Client: A serine at the start of a helix sits in the middle of this site on a bacterial anti-sigma factor antagonist, and my binder is a nanobody.

The target sequence: MEGASVNFEIADHEIDDVTHVIELAGEVDLYTAPEFKDRLVALIDQGKRRLVVDLSRTTFIDSTTLGVLVGGVKRLRPLGGALALVCSDANILKIFEITGLDRVFPIYRTRAEALAAVAETAS

The starting nanobody: EVQLVESGGGLVQPGRSLTLSCAASGSVSSMDVDGWYRQAPGKQRELVAAINSKRANYADSVKGRFTISRDNAKNSIYLQMNSLRPEDTALYYCARLGANGLLKLYWGQGTQVTVSS

How do they meet?

Consultant: That serine, target Ser63, hydrogen-bonds to the backbone of the binder's CDR1 and CDR3 loops. CDR2 faces the target's acidic Glu27, Asp29 and Asp62, alongside Leu30, Tyr31 and Phe60. Numbering runs sequentially along each chain, not by an antibody scheme. Every structure and effect on binding here comes from computation, not experiment.

Client: Can you tell me whether valine 33 to asparagine, with arginine 55 to asparagine, damages the interface?

Consultant: Yes, binding likely suffers greatly. Binder Val33 in CDR1 rests against target Leu30, Asp62 and Thr64, while Arg55 in CDR2 forms salt bridges with target Glu27 and Asp29. The variant has no reliable placement, and this pairing cannot separate the substitutions' effects.

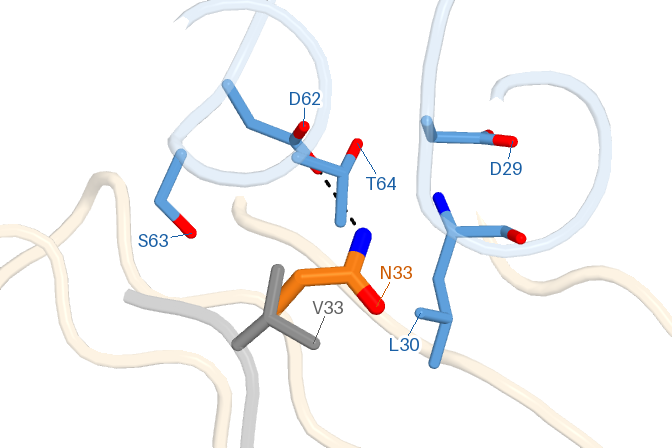
Valine 33 to asparagine, with the old side chain gray, the new one orange, and target residues including Leu30, Asp62 and Thr64 blue. Throughout, dashed lines are the polar contacts of just the one model drawn; the text follows the consensus of the predictions, so the two can differ.

Client: Is the asparagine 57 to lysine variant a weaker or stronger partner?

Consultant: Much stronger, the prediction says, and it becomes the template, the design that subsequent substitutions build on. Both side chains lie against target Leu30 and Tyr31 from CDR2, so the contacts don't explain the gain. Positive charge may suit this acidic neighbourhood.

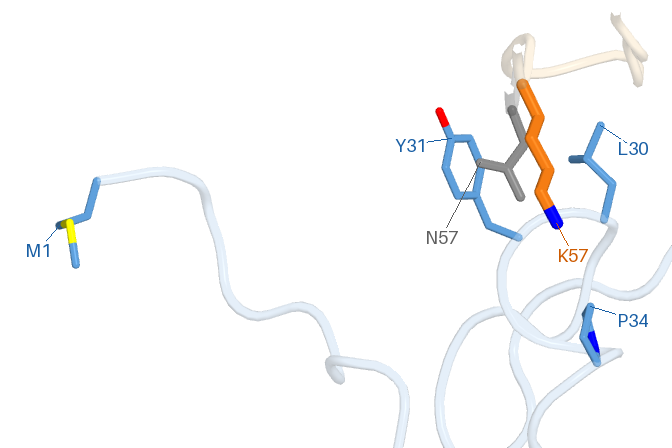
Asparagine 57 to lysine, beside target Leu30, Tyr31 and Pro34.

Client: Hypothetically, would methionine 31 to leucine make binding worse or better?

Consultant: Better, as modelled, and leucine joins the template. This CDR1 position keeps its backbone hydrogen bonds to target Ser63 and its contact with target Ile95. With those unchanged, I can only infer that the less flexible leucine fits at a lower cost.

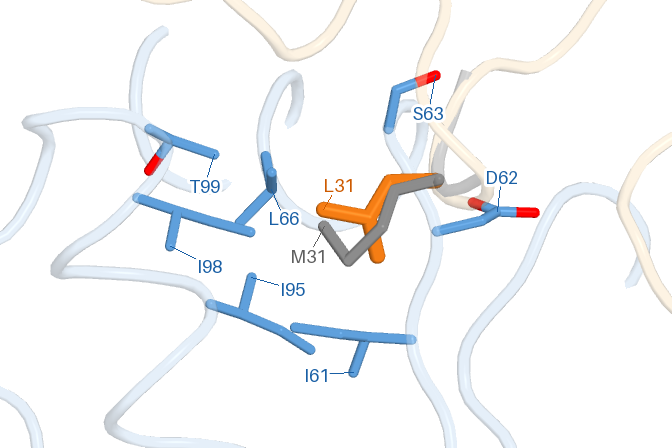
Methionine 31 to leucine, near target Ser63, Leu66 and Ile95.

Client: Is complex formation favoured or disfavoured by serine 53 to tyrosine?

Consultant: Strongly disfavoured, by prediction. Binder Ser53 in CDR2 only grazes target Phe60, and tyrosine finds no lasting contact. The ring may be hard to accommodate, though the contacts leave so large a loss unexplained.

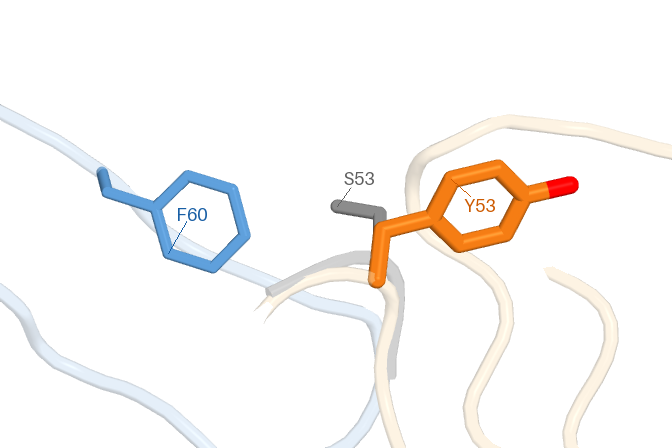
Serine 53 to tyrosine, with target Phe60.

Client: Does lysine 54 to histidine damage the interface?

Consultant: Yes, binding likely suffers. This CDR2 position still leans on target Phe60, but its salt bridge with target Glu27 becomes a hydrogen bond. Binder Arg55 also loses its bridge to Glu27, and binder Leu102 its backbone bond to target Thr99. Mostly uncharged, histidine is probably a poorer partner for the acid.

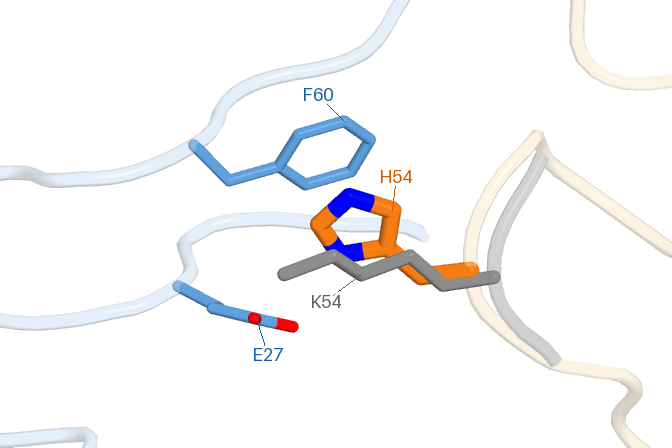
Lysine 54 to histidine, beside target Glu27 and Phe60.

Client: Is the lysine 57 to tryptophan variant a weaker or stronger partner?

Consultant: Much weaker, it appears from the model. In the current template, binder Lys57 hydrogen-bonds to the backbone of target Leu30. Tryptophan still touches target Leu30 and Tyr31 but lacks that bond. The binder shifts, perhaps to accommodate the ring, and its Arg55 loses the salt bridge to target Glu27.

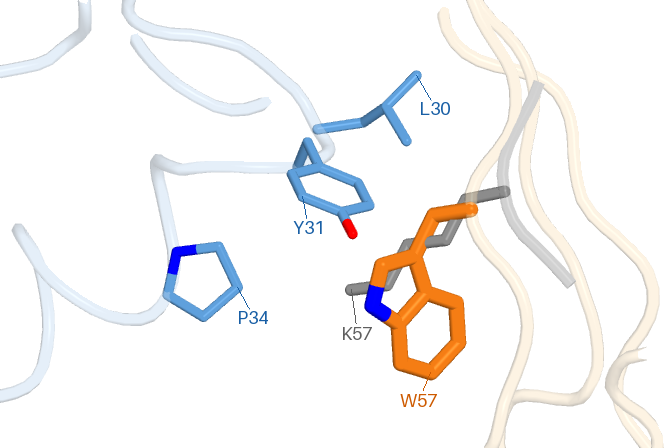
Lysine 57 to tryptophan, near target Leu30, Tyr31 and Pro34.

Client: Would lysine 57 to valine make binding worse or better?

Consultant: Worse, as computed. Valine also touches target Leu30 and Tyr31 without the hydrogen bond. Binder Asn52 loses contact with target Phe60, and binder Ala56 its backbone bond to target Tyr31. Hydrophobic contact alone seems unable to replace lysine.

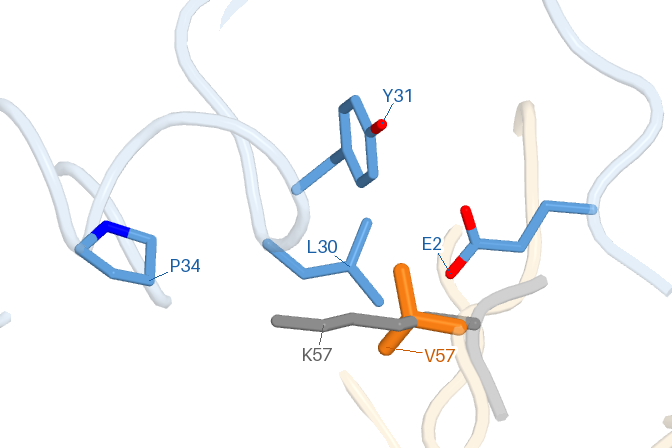
Lysine 57 to valine, with target Glu2, Leu30 and Tyr31.

Client: Is complex formation favoured or disfavoured by leucine 31 to tryptophan?

Consultant: Heavily disfavoured in the prediction. Binder Leu31 bonds through its backbone to target Ser63 and nestles against target Ile95. Tryptophan holds no consistent contact, and the binder docks differently. A space that accepts methionine or leucine is probably too small for it.

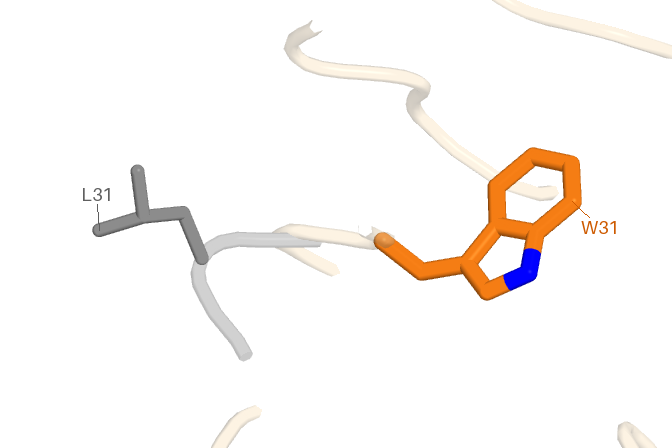
Leucine 31 to tryptophan, with the old binder laid onto the new pose and no target residue close enough to draw.

Client: Can you tell me whether lysine 57 to aspartate, with leucine 102 to isoleucine, harms the interface?

Consultant: Yes, predicted binding suffers badly. Aspartate keeps target Tyr31 but loses Leu30 entirely. In CDR3, Leu102 has a backbone bond to target Thr99 and touches target Gly100 and Leu101, whereas isoleucine merely brushes Thr99. Charge reversal near an acidic surface is a plausible cause, but either substitution could contribute.

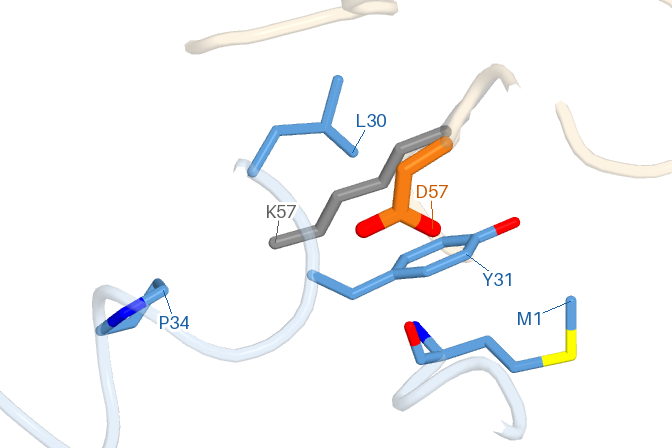
Lysine 57 to aspartate, near target Leu30, Tyr31 and Pro34.

Client: Is the variant with lysine 54 to arginine and leucine 97 to arginine a weaker or stronger partner?

Consultant: Weaker, by prediction. Binder Arg54 preserves the contacts with target Glu27 and Phe60. In CDR3, Arg97 keeps its backbone bond to target Ser63 but loses Thr64, and binder Leu102 gives up its hold on target Thr99, Gly100 and Leu101. The losses cluster in CDR3, though neither substitution is isolated.

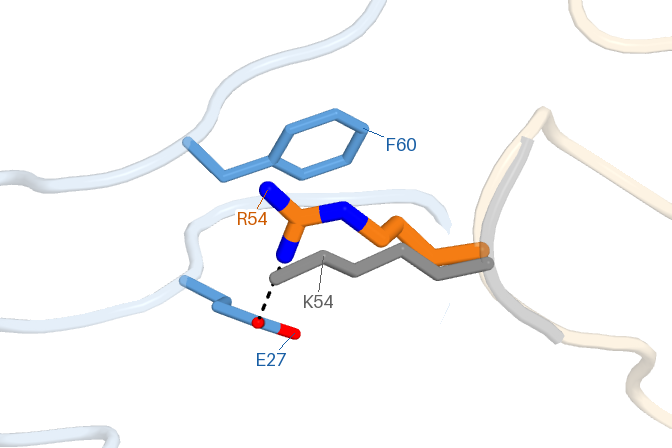
Lysine 54 to arginine, beside target Glu27 and Phe60.

Client: Hypothetically, would lysine 54 to asparagine make binding worse or better?

Consultant: Worse, as modelled. Like histidine, asparagine stays against target Phe60 and trades the salt bridge with target Glu27 for a hydrogen bond. Binder Leu102 again loses its bond to target Thr99. Together these variants suggest that the charge matters.

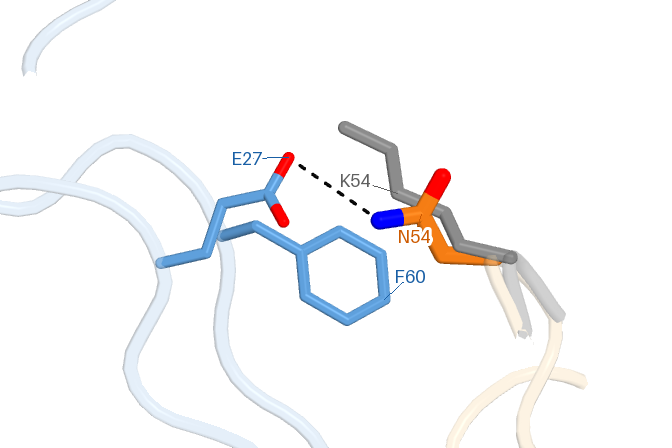
Lysine 54 to asparagine, with target Glu27 and Phe60.

Client: Is complex formation favoured or disfavoured by arginine 55 to leucine plus glycine 101 to aspartate?

Consultant: Strongly disfavoured, as computed, with no dependable docking arrangement. Binder Arg55 bridges target Glu27 and Asp29 and touches target Val6 and Tyr31, while Gly101 in CDR3 scarcely reaches target Thr99. Leucine cannot form those salt bridges, but replacing a flexible glycine with an acid could also hurt.

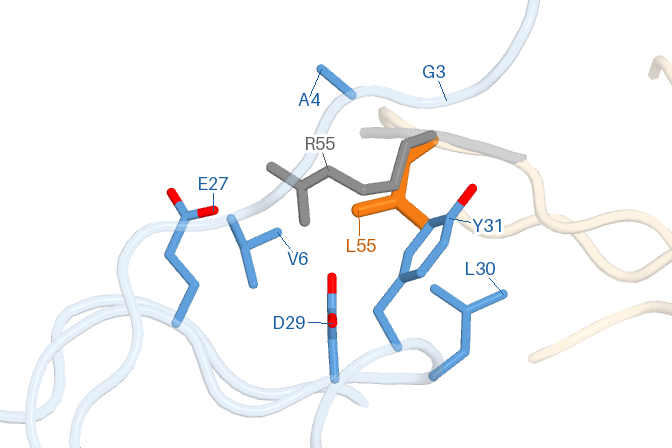
Arginine 55 to leucine, laid onto the template's pose near target Glu27, Asp29 and Tyr31.

Client: Does leucine 97 to tryptophan damage the interface?

Consultant: Yes, binding likely suffers greatly. The backbone bond to target Ser63 survives, but packing moves from target Ser63 and Thr64 to Thr64 and Gly67. Binder Leu102 also loses target Leu101. The ring may be too bulky to sit well against this helix.

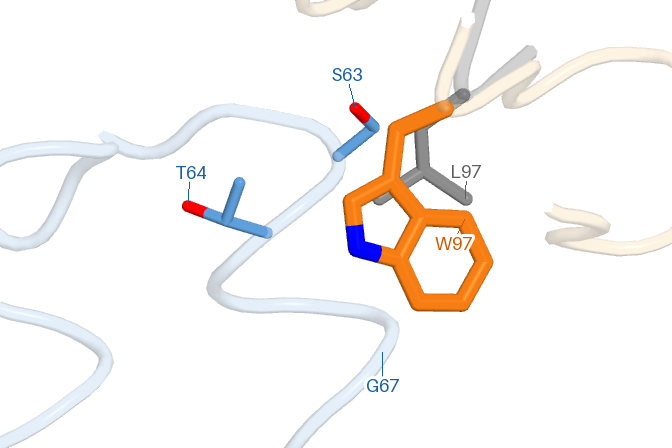
Leucine 97 to tryptophan, beside target Ser63, Thr64 and Gly67.

Client: Is the variant with leucine 97 to isoleucine and leucine 103 to alanine a weaker or stronger partner?

Consultant: Stronger, the model suggests, and both substitutions enter the template. Binder Ile97 keeps leucine's contacts with target Ser63 and Thr64. Ala103, also in CDR3, retains target Leu66 but gives up Ser63 and Val70, and binder Leu102 loses its bond to target Thr99 and contact with target Gly100. These contacts don't explain the gain, and neither substitution can take sole credit.

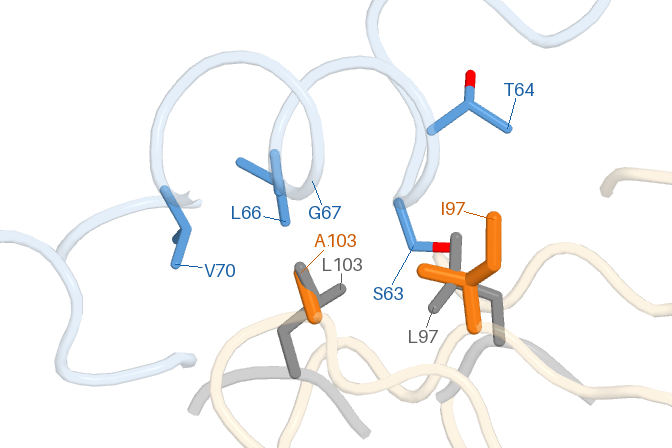
Leucine 103 to alanine and leucine 97 to isoleucine, along target Ser63, Thr64, Leu66 and Val70.

Client: Would valine 33 to asparagine alone make binding worse or better?

Consultant: Far worse, by prediction. Valine fits against target Leu30, Asp62 and Thr64, with its backbone bonded to Ser63, whereas asparagine leaves the binder without a trustworthy placement. This substitution is damaging by itself, probably because it puts a polar amide where a compact hydrophobic group fits.

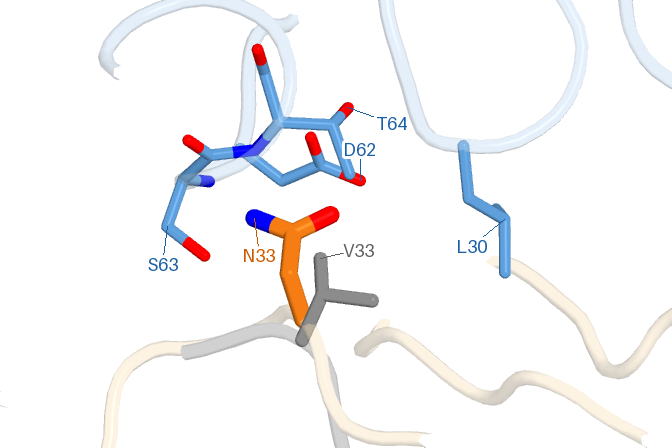
Valine 33 to asparagine, laid onto the template's pose beside target Leu30, Asp62, Ser63 and Thr64.

Client: Is complex formation favoured or disfavoured by asparagine 100 to isoleucine?

Consultant: Neither; predicted formation is about the same, and the template keeps asparagine. This CDR3 residue skims target Ile98 and Thr99, and isoleucine skims only Thr99, so there seems little packing to gain or lose.

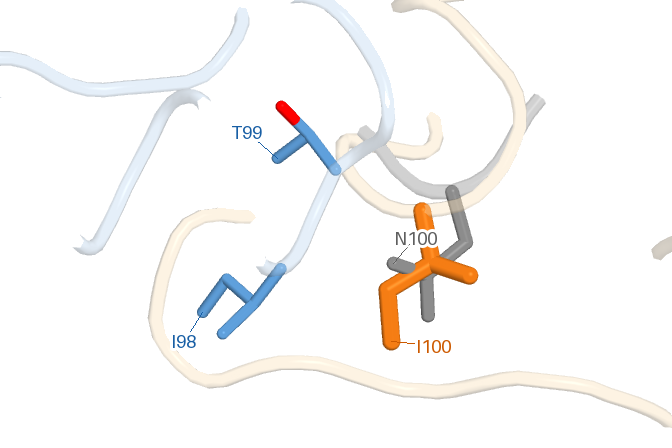
Asparagine 100 to isoleucine, near target Ile98 and Thr99.

Client: Can you tell me whether isoleucine 97 to aspartate damages the interface?

Consultant: Yes, binding is expected to suffer severely. Aspartate keeps the backbone bond and contact with target Ser63 but loses target Thr64. Tucking a charge into the place of a hydrophobic side chain is probably costly.

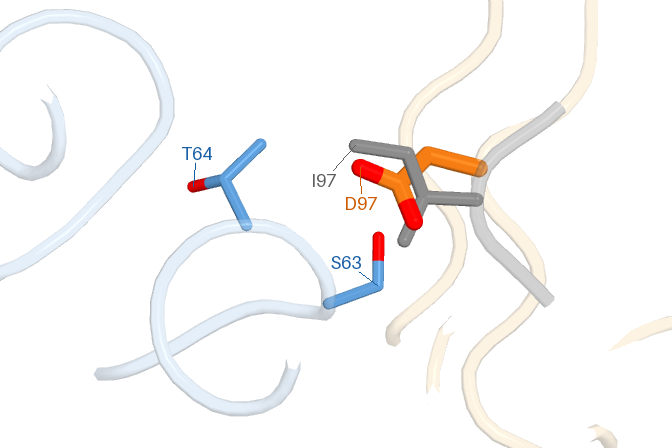
Isoleucine 97 to aspartate, beside target Ser63 and Thr64.

Client: Is the asparagine 100 to aspartate variant a weaker or stronger partner?

Consultant: Much weaker, as modelled. A faint touch on target Ile98 remains and one on Thr99 goes, which hardly explains it. Since isoleucine is tolerated here, I suspect the negative charge, presented to an already acidic target.

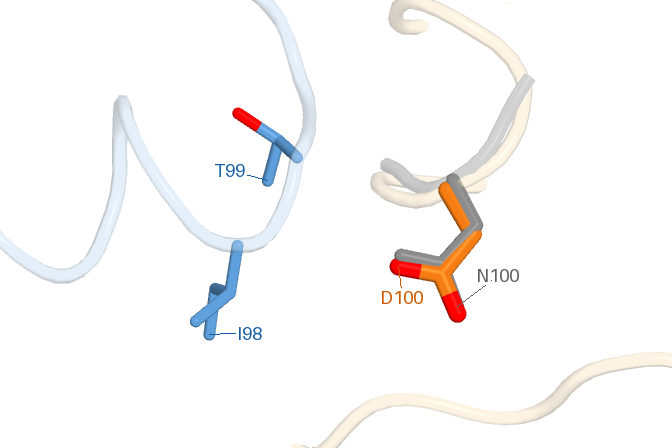
Asparagine 100 to aspartate, with target Ile98 and Thr99.

Client: Hypothetically, would asparagine 52 to isoleucine make binding worse or better?

Consultant: Far worse in the prediction, which settles on no convincing complex. Binder Asn52 in CDR2 hydrogen-bonds to target Asp29 and Asp62 while touching Leu30 and Phe60. Isoleucine's side chain cannot donate those bonds, probably leaving the acids without their partner.

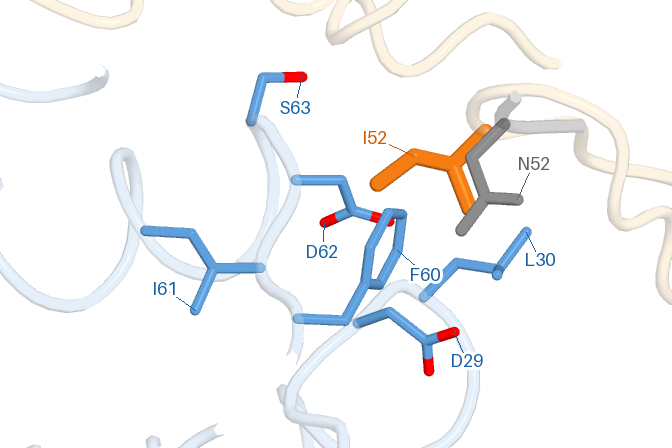
Asparagine 52 to isoleucine, laid onto the template's pose near target Asp29, Leu30, Phe60 and Asp62.

Client: Which design ranks highest overall?

Consultant: The template carrying methionine 31 to leucine, asparagine 57 to lysine, leucine 97 to isoleucine and leucine 103 to alanine. It is predicted to bind far better than the start, with a confidently modelled interface.

Its sequence: EVQLVESGGGLVQPGRSLTLSCAASGSVSSLDVDGWYRQAPGKQRELVAAINSKRAKYADSVKGRFTISRDNAKNSIYLQMNSLRPEDTALYYCARIGANGLAKLYWGQGTQVTVSS

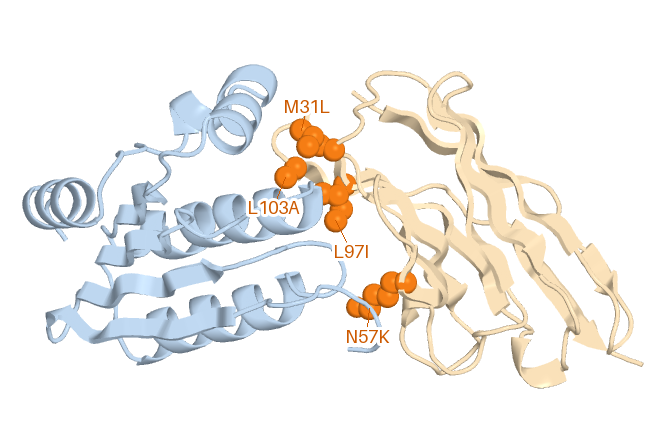
The whole final complex, with the target pale blue, the binder pale orange and side chains that differ from the start as orange spheres.

Client: What does this target want from a binder?

Consultant: Around target Ser63, the predictions favour backbone hydrogen bonds from binder positions 31, 33 and 97, each with a modestly sized hydrophobic side chain. Leu31 meets target Ile95, Val33 meets target Leu30 and Thr64, and Ile97 also meets Thr64. Alanine suffices at binder position 103, at least alongside Ile97.

Across the acidic patch, they favour hydrogen-bond donors and positive charge in CDR2: Asn52 for target Asp29 and Asp62, Lys54 for target Glu27, and Arg55 for target Glu27 and Asp29, though Arg55 is never varied alone. Lysine is the best residue tried at binder position 57, against target Leu30 and Tyr31.

They disfavour large aromatic rings at binder positions 31, 53, 57 and 97, asparagine at 33, isoleucine at 52, neutral replacements at 54, and aspartate at 97 or even at the peripheral position 100.